User: The target is a MarR family transcriptional regulator from Alphaproteobacteria.

Target sequence: MEEIAAFGVLGNRLGLQLHYADVRVMAGLSARLAPLGVTPARATAIVYIGLHPGCDQTTLGRALGVNRASTVKAVDEMEALGAIERRPGRDRRTNALHLTAAGEALRARIEQETAVHDQEAFAALTAAERDQLSLLLAKLR

Starting nanobody sequence: QLQLVESGGGLVQAGGSMRLSCAASRNIDFYAVGWHRQAPGKQRELVAKIFIFYIKYADSVKGRFTISRDNTKNTVYLQMNSLKVEDTAVYYCAAKNLEGIEEYWGQGTQVTVSS

Predicted starting complex, target first:
């Protein structure tokens, strides 16, 4: 009961229920990614670049929902680590972002761990309920 | 909270070899681990860095130094061959990942190359 029910009428509002579930799921994700040395935000960036080799920082920032300064910082950190490299973009003013071979290895571990986490975090749901939840969440985006 | 301890430094004649070790207090598999050096009166410079199997060397040490890691011992090594007097410096081990903003540093080990 330190659960949603303690909030009375607010506990019945779907927004609060969604927020509370998100907090729990993201805490679990962070714990699972910690041995890989990445936050969920950095993990998402690594995976996105792997799926969209050659993307620029503007496109990355937009996809991640992160402001320009935070995007620049993330890219600089990932490059300094050796997880990504910048190559000349289509336009001299932009950089094309690519995973290094080490970045691809990190991406593979991230994808593996997030898959396990997803099964654990939603273990109380049947497969049909998870499919339904996915469809319902899509309507909210 | 991550602690790094360098060892293996000392006195060596020019042309000789030496191996430095950086032992970590916990798992560093997904850390970028680098060796830096600082000669008297000079700025600290990167010598070699390893992240998984991504390896980078300073131009001044390419072909002479080799960085490697043993993940079962949480240890990163710097094999230094064909040593020159110019390689004399305090050598530091440093580690960083994408979880936090801080870089962890060891206390350093002195390497002295005599002619």
């Amino acid at each position: 009961m330190e659960e949603i029910a303690a909030f009375g009428v607010l506990g019945n509002r779907l927004g609060l229920q969604l927020h509370y579930a998100d907090v729990r799921v993201m805490a679990g994700l962070s714990a699972r990614l910690a041995p890989l040395g990445v936050t969920p935000a950095r993990a998402t960036a690594i995976v996105y670049i792997g799926l969209h080799p050659g993307c620029d920082q503007t496109t990355l920032g937009r996809a991640l929902g992160v402001n320009r300064a935070s995007t620049v910082k993330a890219v600089d950190e990932m490059e300094a680590l050796g997880a990504i490299e910048r190559r000349p973009g289509r336009d001299r003013r932009t950089n094309a972002l690519h995973l290094t071979a080490a970045g691809e290895a990190l991406r593979a571990r991230i994808e593996q761990e997030t898959a396990v986490h997803d099964q654990e975090a939603f273990a109380a749901l049947t497969a049909a309920e998870r499919d339904q939840l996915s469809l319902l969440l899509a309507k909210l985006r | 909270q991550l602690q790094l301890v360098e060892s293996g430094g000392g006195l060596v004649q020019a042309g000789g070899s030496m191996r430095l070790s950086c032992a970590a207090s916990r798992n560093i598999d997904f850390y970028a681990v680098g060796w830096h050096r600082q000669a008297p009166g000079k700025q600290r410079e990167l010598v070699a860095k390893i992240f998984i199997f991504y390896i980078k060397y300073a131009d001044s040490v390419k072909g002479r130094f080799t960085i490697s890691r043993d993940n079962t011992k949480n240890t990163v090594y710097l094999q230094m061959n064909s040593l020159k007097v110019e390689d004399t410096a305090v050598y530091y081990c440093a580690a960083k990942n994408l979880e936090g903003i801080e870089e962890y540093w060891g206390q350093g080990t002195q390497v002295t190359v005599s002619s």

Expert: All structures and outcomes here are computed predictions of the binding interface, not measurements.

User: The first round is p.Phe30Ile in the binder, numbering each chain sequentially. What happens?

Expert: Phe30, in CDR1, rests against the target's Leu36, Leu106 and Arg109. With isoleucine, computed binding goes down sharply, so the starting design remains the current lead. The variant has no reliably predicted pose. Isoleucine is also hydrophobic, but probably cannot span those residues as a broad ring does.

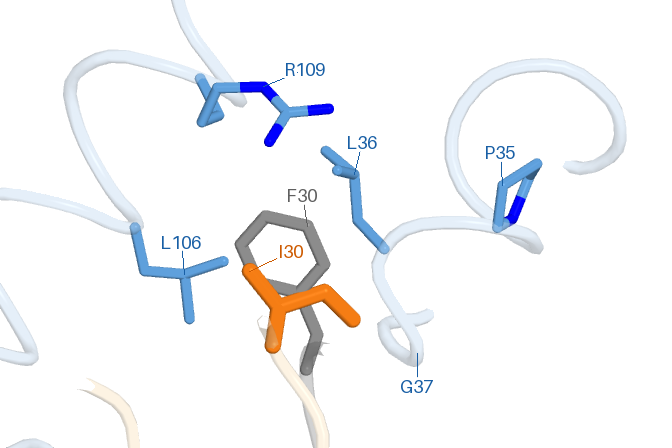
The p.Phe30Ile site, with the old side chain gray, the new one orange, and target residues including Leu36, Leu106 and Arg109 blue. Throughout, dashed lines are the polar contacts of just the one model drawn; the text goes by what most predictions agree on, which may be fewer bonds.

User: What about p.Phe30Val?

Expert: This replaces the same ring against target Leu36, Leu106 and Arg109. Computed binding again goes far down, and the binder's placement is uncertain. Both branched replacements fare badly, suggesting that hydrophobicity needs the reach or flat shape of phenylalanine here.

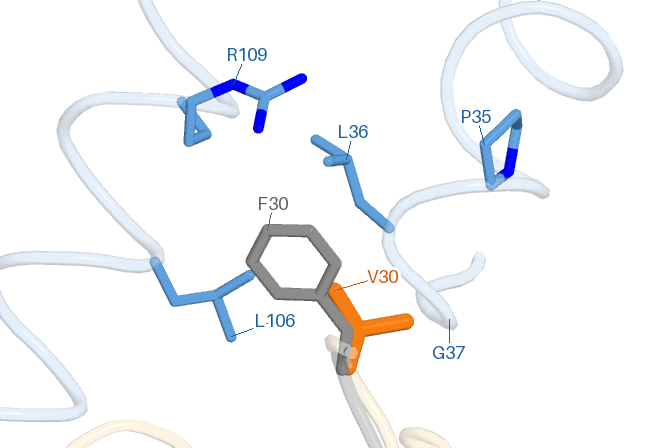
The p.Phe30Val variant laid onto the earlier pose, near target Leu36, Leu106 and Arg109.

User: How does p.Lys96Arg fare?

Expert: Lys96, in CDR3, only grazes the target's Leu81. The mutation sends computed binding down and is dropped. No dependable pose emerges. Arginine keeps the positive charge, so its bulkier tip may be responsible, but so faint a contact explains little.

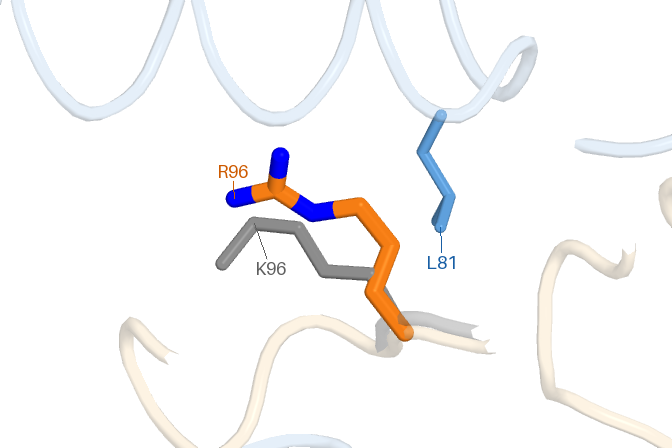
The p.Lys96Arg site beside target Leu81.

User: And p.Ala32Ile together with p.Phe51Val?

Expert: Ala32 in CDR1 touches target Leu81, while Phe51 in CDR2 lies against Leu81, Gly82, Ala83 and Ala102. For the pair, computed binding goes down a long way, leaving the current lead in place. The complex cannot be modelled with confidence. Isoleucine might crowd Leu81, or valine might leave a gap, but their effects cannot be separated.

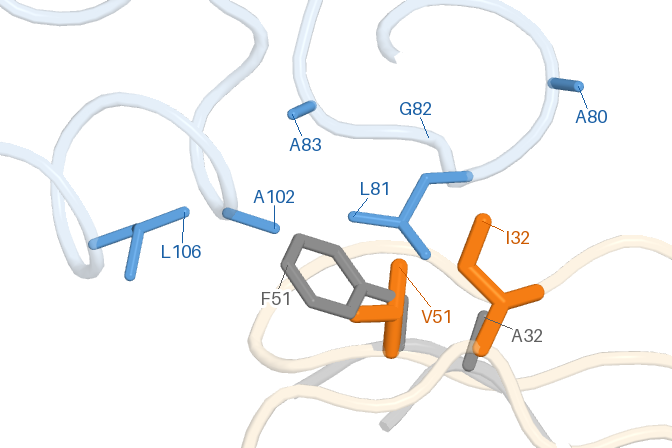
The p.Ala32Ile and p.Phe51Val variant laid onto the earlier pose, near target Leu81, Gly82, Ala83 and Ala102.

User: What does p.Phe51Trp do by itself?

Expert: It changes the ring covering target Leu81, Gly82, Ala83 and Ala102. Computed binding goes down steeply, so phenylalanine stays. There is no trustworthy pose to inspect. Glycine and alanine let a ring come close to the target's backbone, and that snug fit may not accommodate the larger indole.

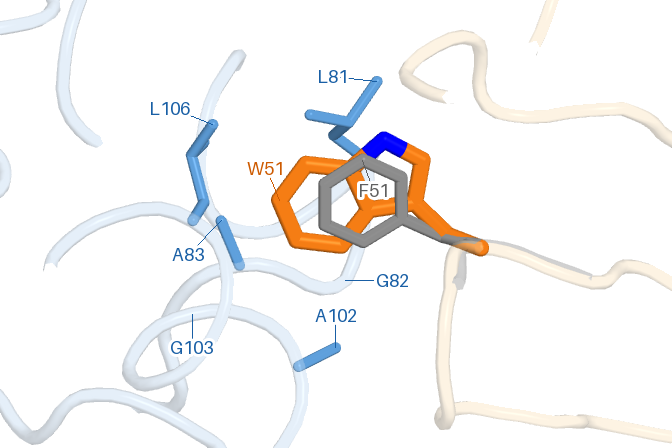
The p.Phe51Trp variant overlaid on the earlier pose, with target Leu81, Gly82, Ala83 and Ala102.

User: What follows from p.Leu98His?

Expert: Leu98, in CDR3, forms a backbone-to-backbone hydrogen bond with target Gly37 and nestles among Val38, Arg42, Glu77, Met78 and Leu81. Histidine takes computed binding far down and is not kept. The pose is unresolved, but a polar ring plausibly suits this largely greasy pocket poorly.

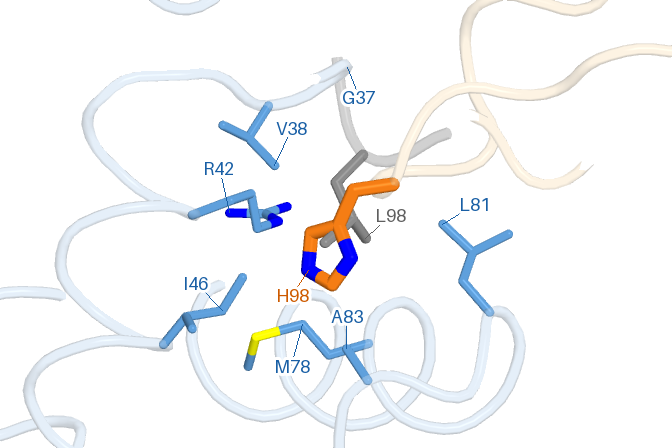
The p.Leu98His site among target Gly37, Val38, Arg42, Met78 and Leu81.

User: How about p.Lys49Pro?

Expert: Lys49, in CDR2, donates a hydrogen bond to the backbone of target Ala80. Computed binding goes down, and the starting design is still the current lead. No reliable placement is found. Proline cannot donate that bond and may also distort the binder's strand, either of which could explain the loss.

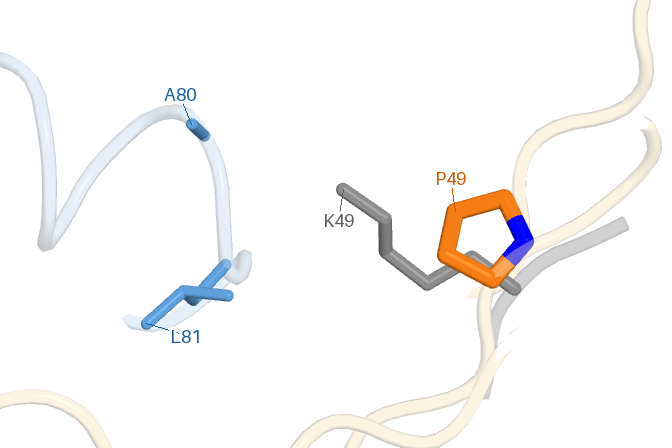
The p.Lys49Pro site with target Ala80 and Leu81.

User: What happens with p.Glu99Ala?

Expert: Glu99, in CDR3, touches target Ala34 and Gly37, and its backbone hydrogen-bonds to that of Gly37. Here computed binding goes up, making this variant the current lead. Ala99 keeps both interactions with Gly37 and touches Val38 instead of Ala34. A methyl group probably sits more easily on this uncharged patch than a carboxylate, which is costly to pull out of water.

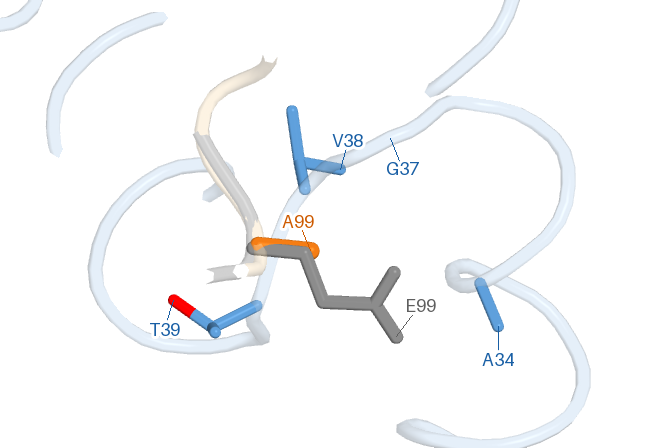
The p.Glu99Ala site with target Ala34, Gly37, Val38 and Thr39.

User: On that background, what does p.Phe53Thr do?

Expert: Phe53, in CDR2, only brushes the target's Ala101, Ala102 and Ala105. Computed binding goes up, and Thr53 joins Ala99 in the current lead. Threonine makes a hydrogen bond to the backbone of target Ala102, although binder Tyr54 loses touch with target Thr100. A small polar group with a partner seems worth more here than a large, loosely engaged ring.

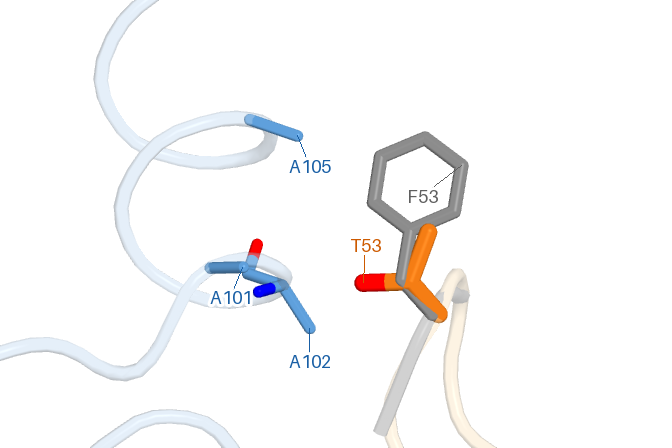
The p.Phe53Thr site beside target Ala101, Ala102 and Ala105.

User: And p.Asp29Glu?

Expert: Asp29, in CDR1, has no consistent contact with the target. Computed binding is essentially unchanged, and the mutation is not carried forward. The longer glutamate just reaches target Arg109, apparently too lightly for the opposite charges to matter.

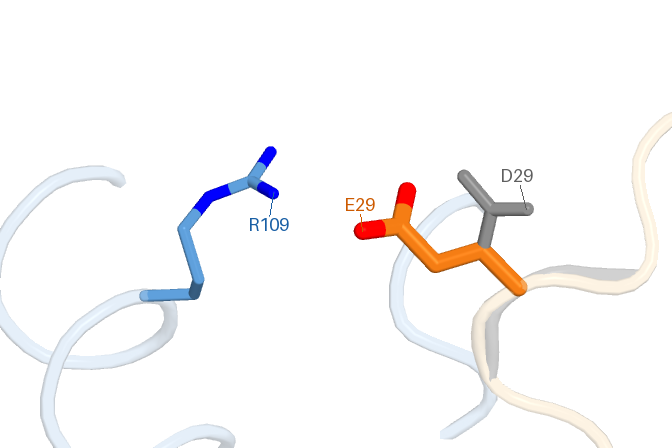
The p.Asp29Glu site near target Arg109.

User: This round pairs p.Tyr54Arg with p.Leu98Phe. How does it go?

Expert: Tyr54, in CDR2, leans on target Gly82, while Leu98 bonds to Gly37 and fills the pocket by Val38, Met78 and Leu81. Computed binding goes down heavily, so neither mutation is kept. The model cannot settle on a pose. Phenylalanine may fit the pocket badly, or arginine may be a poor substitute for tyrosine's ring.

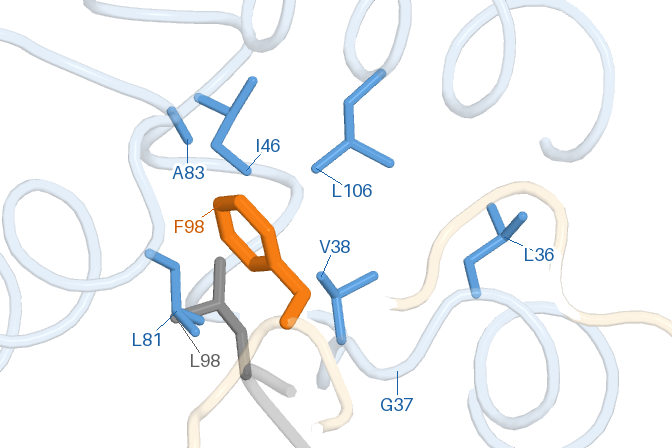
The p.Leu98Phe site with target residues including Gly37, Val38, Ile46 and Leu81.

User: What if p.Leu98Phe comes with p.Tyr54Ser?

Expert: The same contacts are involved, Tyr54 on target Gly82 and Leu98 in its pocket. Once more computed binding goes far down, and the current lead stands. The arrangement is again uncertain. The shared phenylalanine is a suspect, but both rounds also remove the tyrosine, so neither isolates a cause.

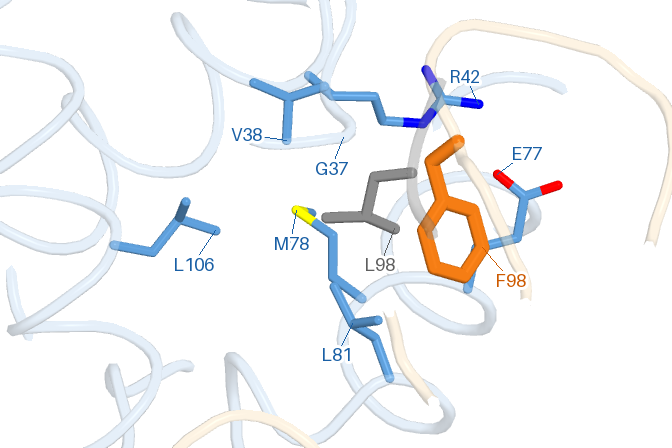
The p.Leu98Phe site amid target Val38, Arg42, Glu77, Met78 and Leu81.

User: What comes of p.Gly100Glu with p.Ile101Asp?

Expert: Neither of these CDR3 residues touches the target steadily. With both changed, computed binding goes up, and both enter the current lead. Glu100 still makes no lasting contact, and Asp101 only skims target Lys73. Negative charge near that lysine or a change in loop shape might help, but the contacts do not explain the gain or show which mutation matters.

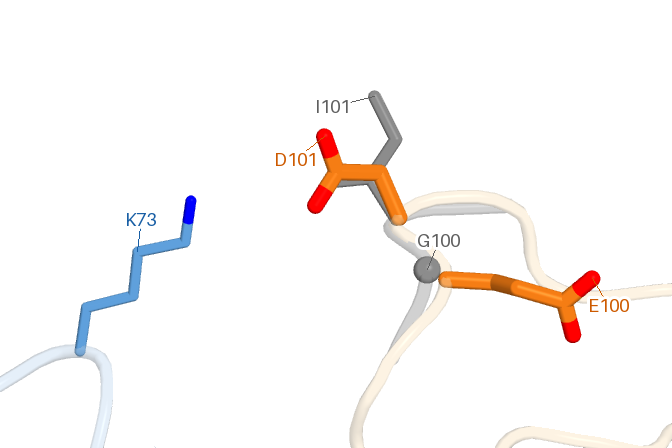
The p.Gly100Glu and p.Ile101Asp sites with target Lys73.

User: How does p.Phe51Gly turn out?

Expert: Phe51 still covers target Leu81, Gly82, Ala83 and Ala102. Without its side chain, computed binding goes down drastically, and the current lead is retained. No convincing pose is predicted. Glycine presumably leaves the patch bare and loosens the loop, and alongside the tryptophan result this suggests a narrow size preference.

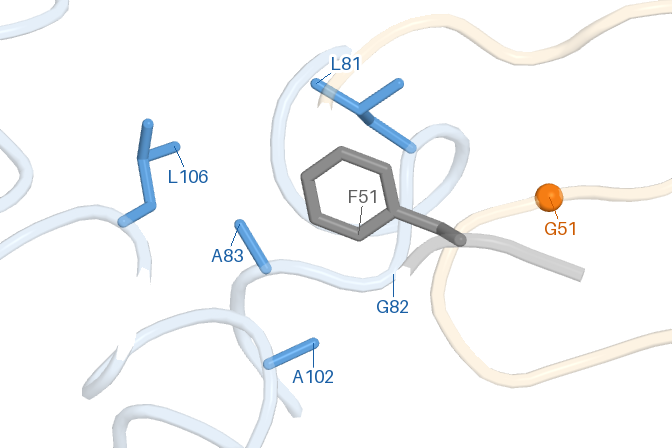
The p.Phe51Gly site with target Leu81, Gly82, Ala83, Ala102 and Leu106.

User: What about combining p.Phe51Trp and p.Leu98Phe?

Expert: Phe51 lies on the target patch around Gly82 and Leu98 in the pocket by Val38, with both touching Leu81. Computed binding goes down by a wide margin, and the pair is discarded.

Both new residues keep the old contacts, with Trp51 also reaching target Gly103 and Leu106, and Phe98 reaching Ile46. However, binder Ala32 leaves target Leu81, and binder Thr53 loses its hydrogen bond to Ala102. The larger rings may prop the surfaces apart, so touching more residues locally need not mean a better fit.

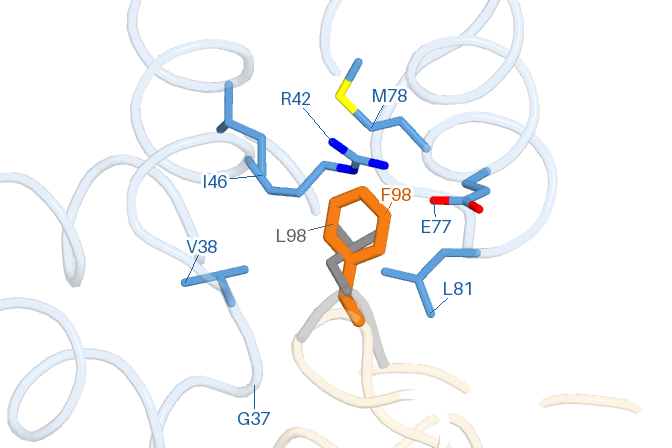
The p.Leu98Phe site surrounded by target Val38, Arg42, Ile46, Met78 and Leu81.

User: And p.Tyr54Thr with p.Leu98His?

Expert: In the current lead, Tyr54 touches target Gly82 and, once again, Thr100, while Leu98 holds its pocket and its bond to Gly37. These mutations send computed binding far down, and neither is adopted.

Thr54 stays against Gly82 and hydrogen-bonds to its backbone, but loses Thr100. His98 retains only Leu81, giving up even the Gly37 bond. Binder Asn97 trades its contact with target Gly37 for a hydrogen bond to the backbone of Ala34, and binder Ala32 parts from Leu81. The vacated pocket is a likely cause, since histidine also fares badly alone, though Thr54 may contribute.

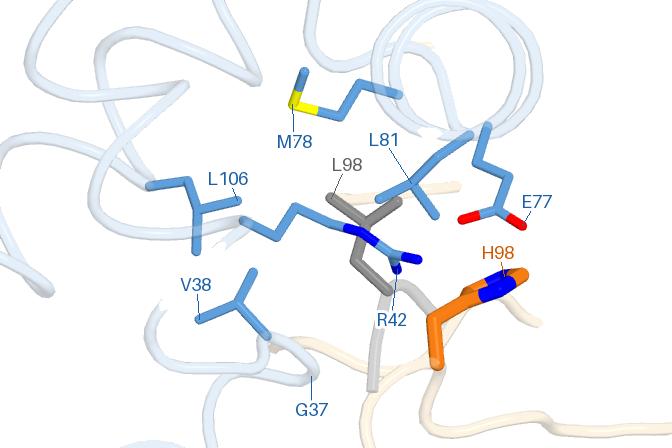
The p.Leu98His site with target Gly37, Val38, Arg42, Glu77, Met78 and Leu81.

User: Which design ranks highest overall?

Expert: It is the one carrying p.Phe53Thr, p.Glu99Ala, p.Gly100Glu and p.Ile101Asp. Relative to the start, computed binding goes up greatly, and the interface is predicted with confidence.

Final sequence: QLQLVESGGGLVQAGGSMRLSCAASRNIDFYAVGWHRQAPGKQRELVAKIFITYIKYADSVKGRFTISRDNTKNTVYLQMNSLKVEDTAVYYCAAKNLAEDEEYWGQGTQVTVSS

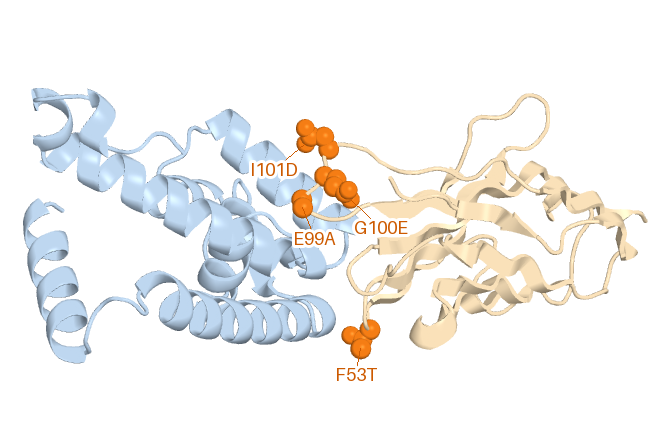
The whole final complex, with the target pale blue, the binder pale orange, and side chains that differ from the start as orange spheres.

User: What does this target want from a binder?

Expert: The predictions favor closely fitted hydrophobic anchors from each CDR: Phe30 against target Leu36, Leu106 and Arg109, Phe51 over Leu81 to Ala83 and Ala102, and Leu98 in the pocket around Val38 and Met78. Binder Ala32 and Tyr54 add packing, though neither is varied alone.

Around these, they favor hydrogen bonds to the target's backbone, from Lys49 to Ala80, from Thr53 to Ala102, and from the main chain at binder positions 98 and 99 to Gly37. A small polar side chain suits position 53, a small nonpolar one suits 99, and acidic residues at 100 and 101 are favored as a pair.

The predictions argue against smaller branched residues at binder position 30, shrinking or enlarging the ring at 51, histidine at 98, proline at 49 and arginine at 96. Phenylalanine at 98 also looks risky, although it appears only alongside other mutations.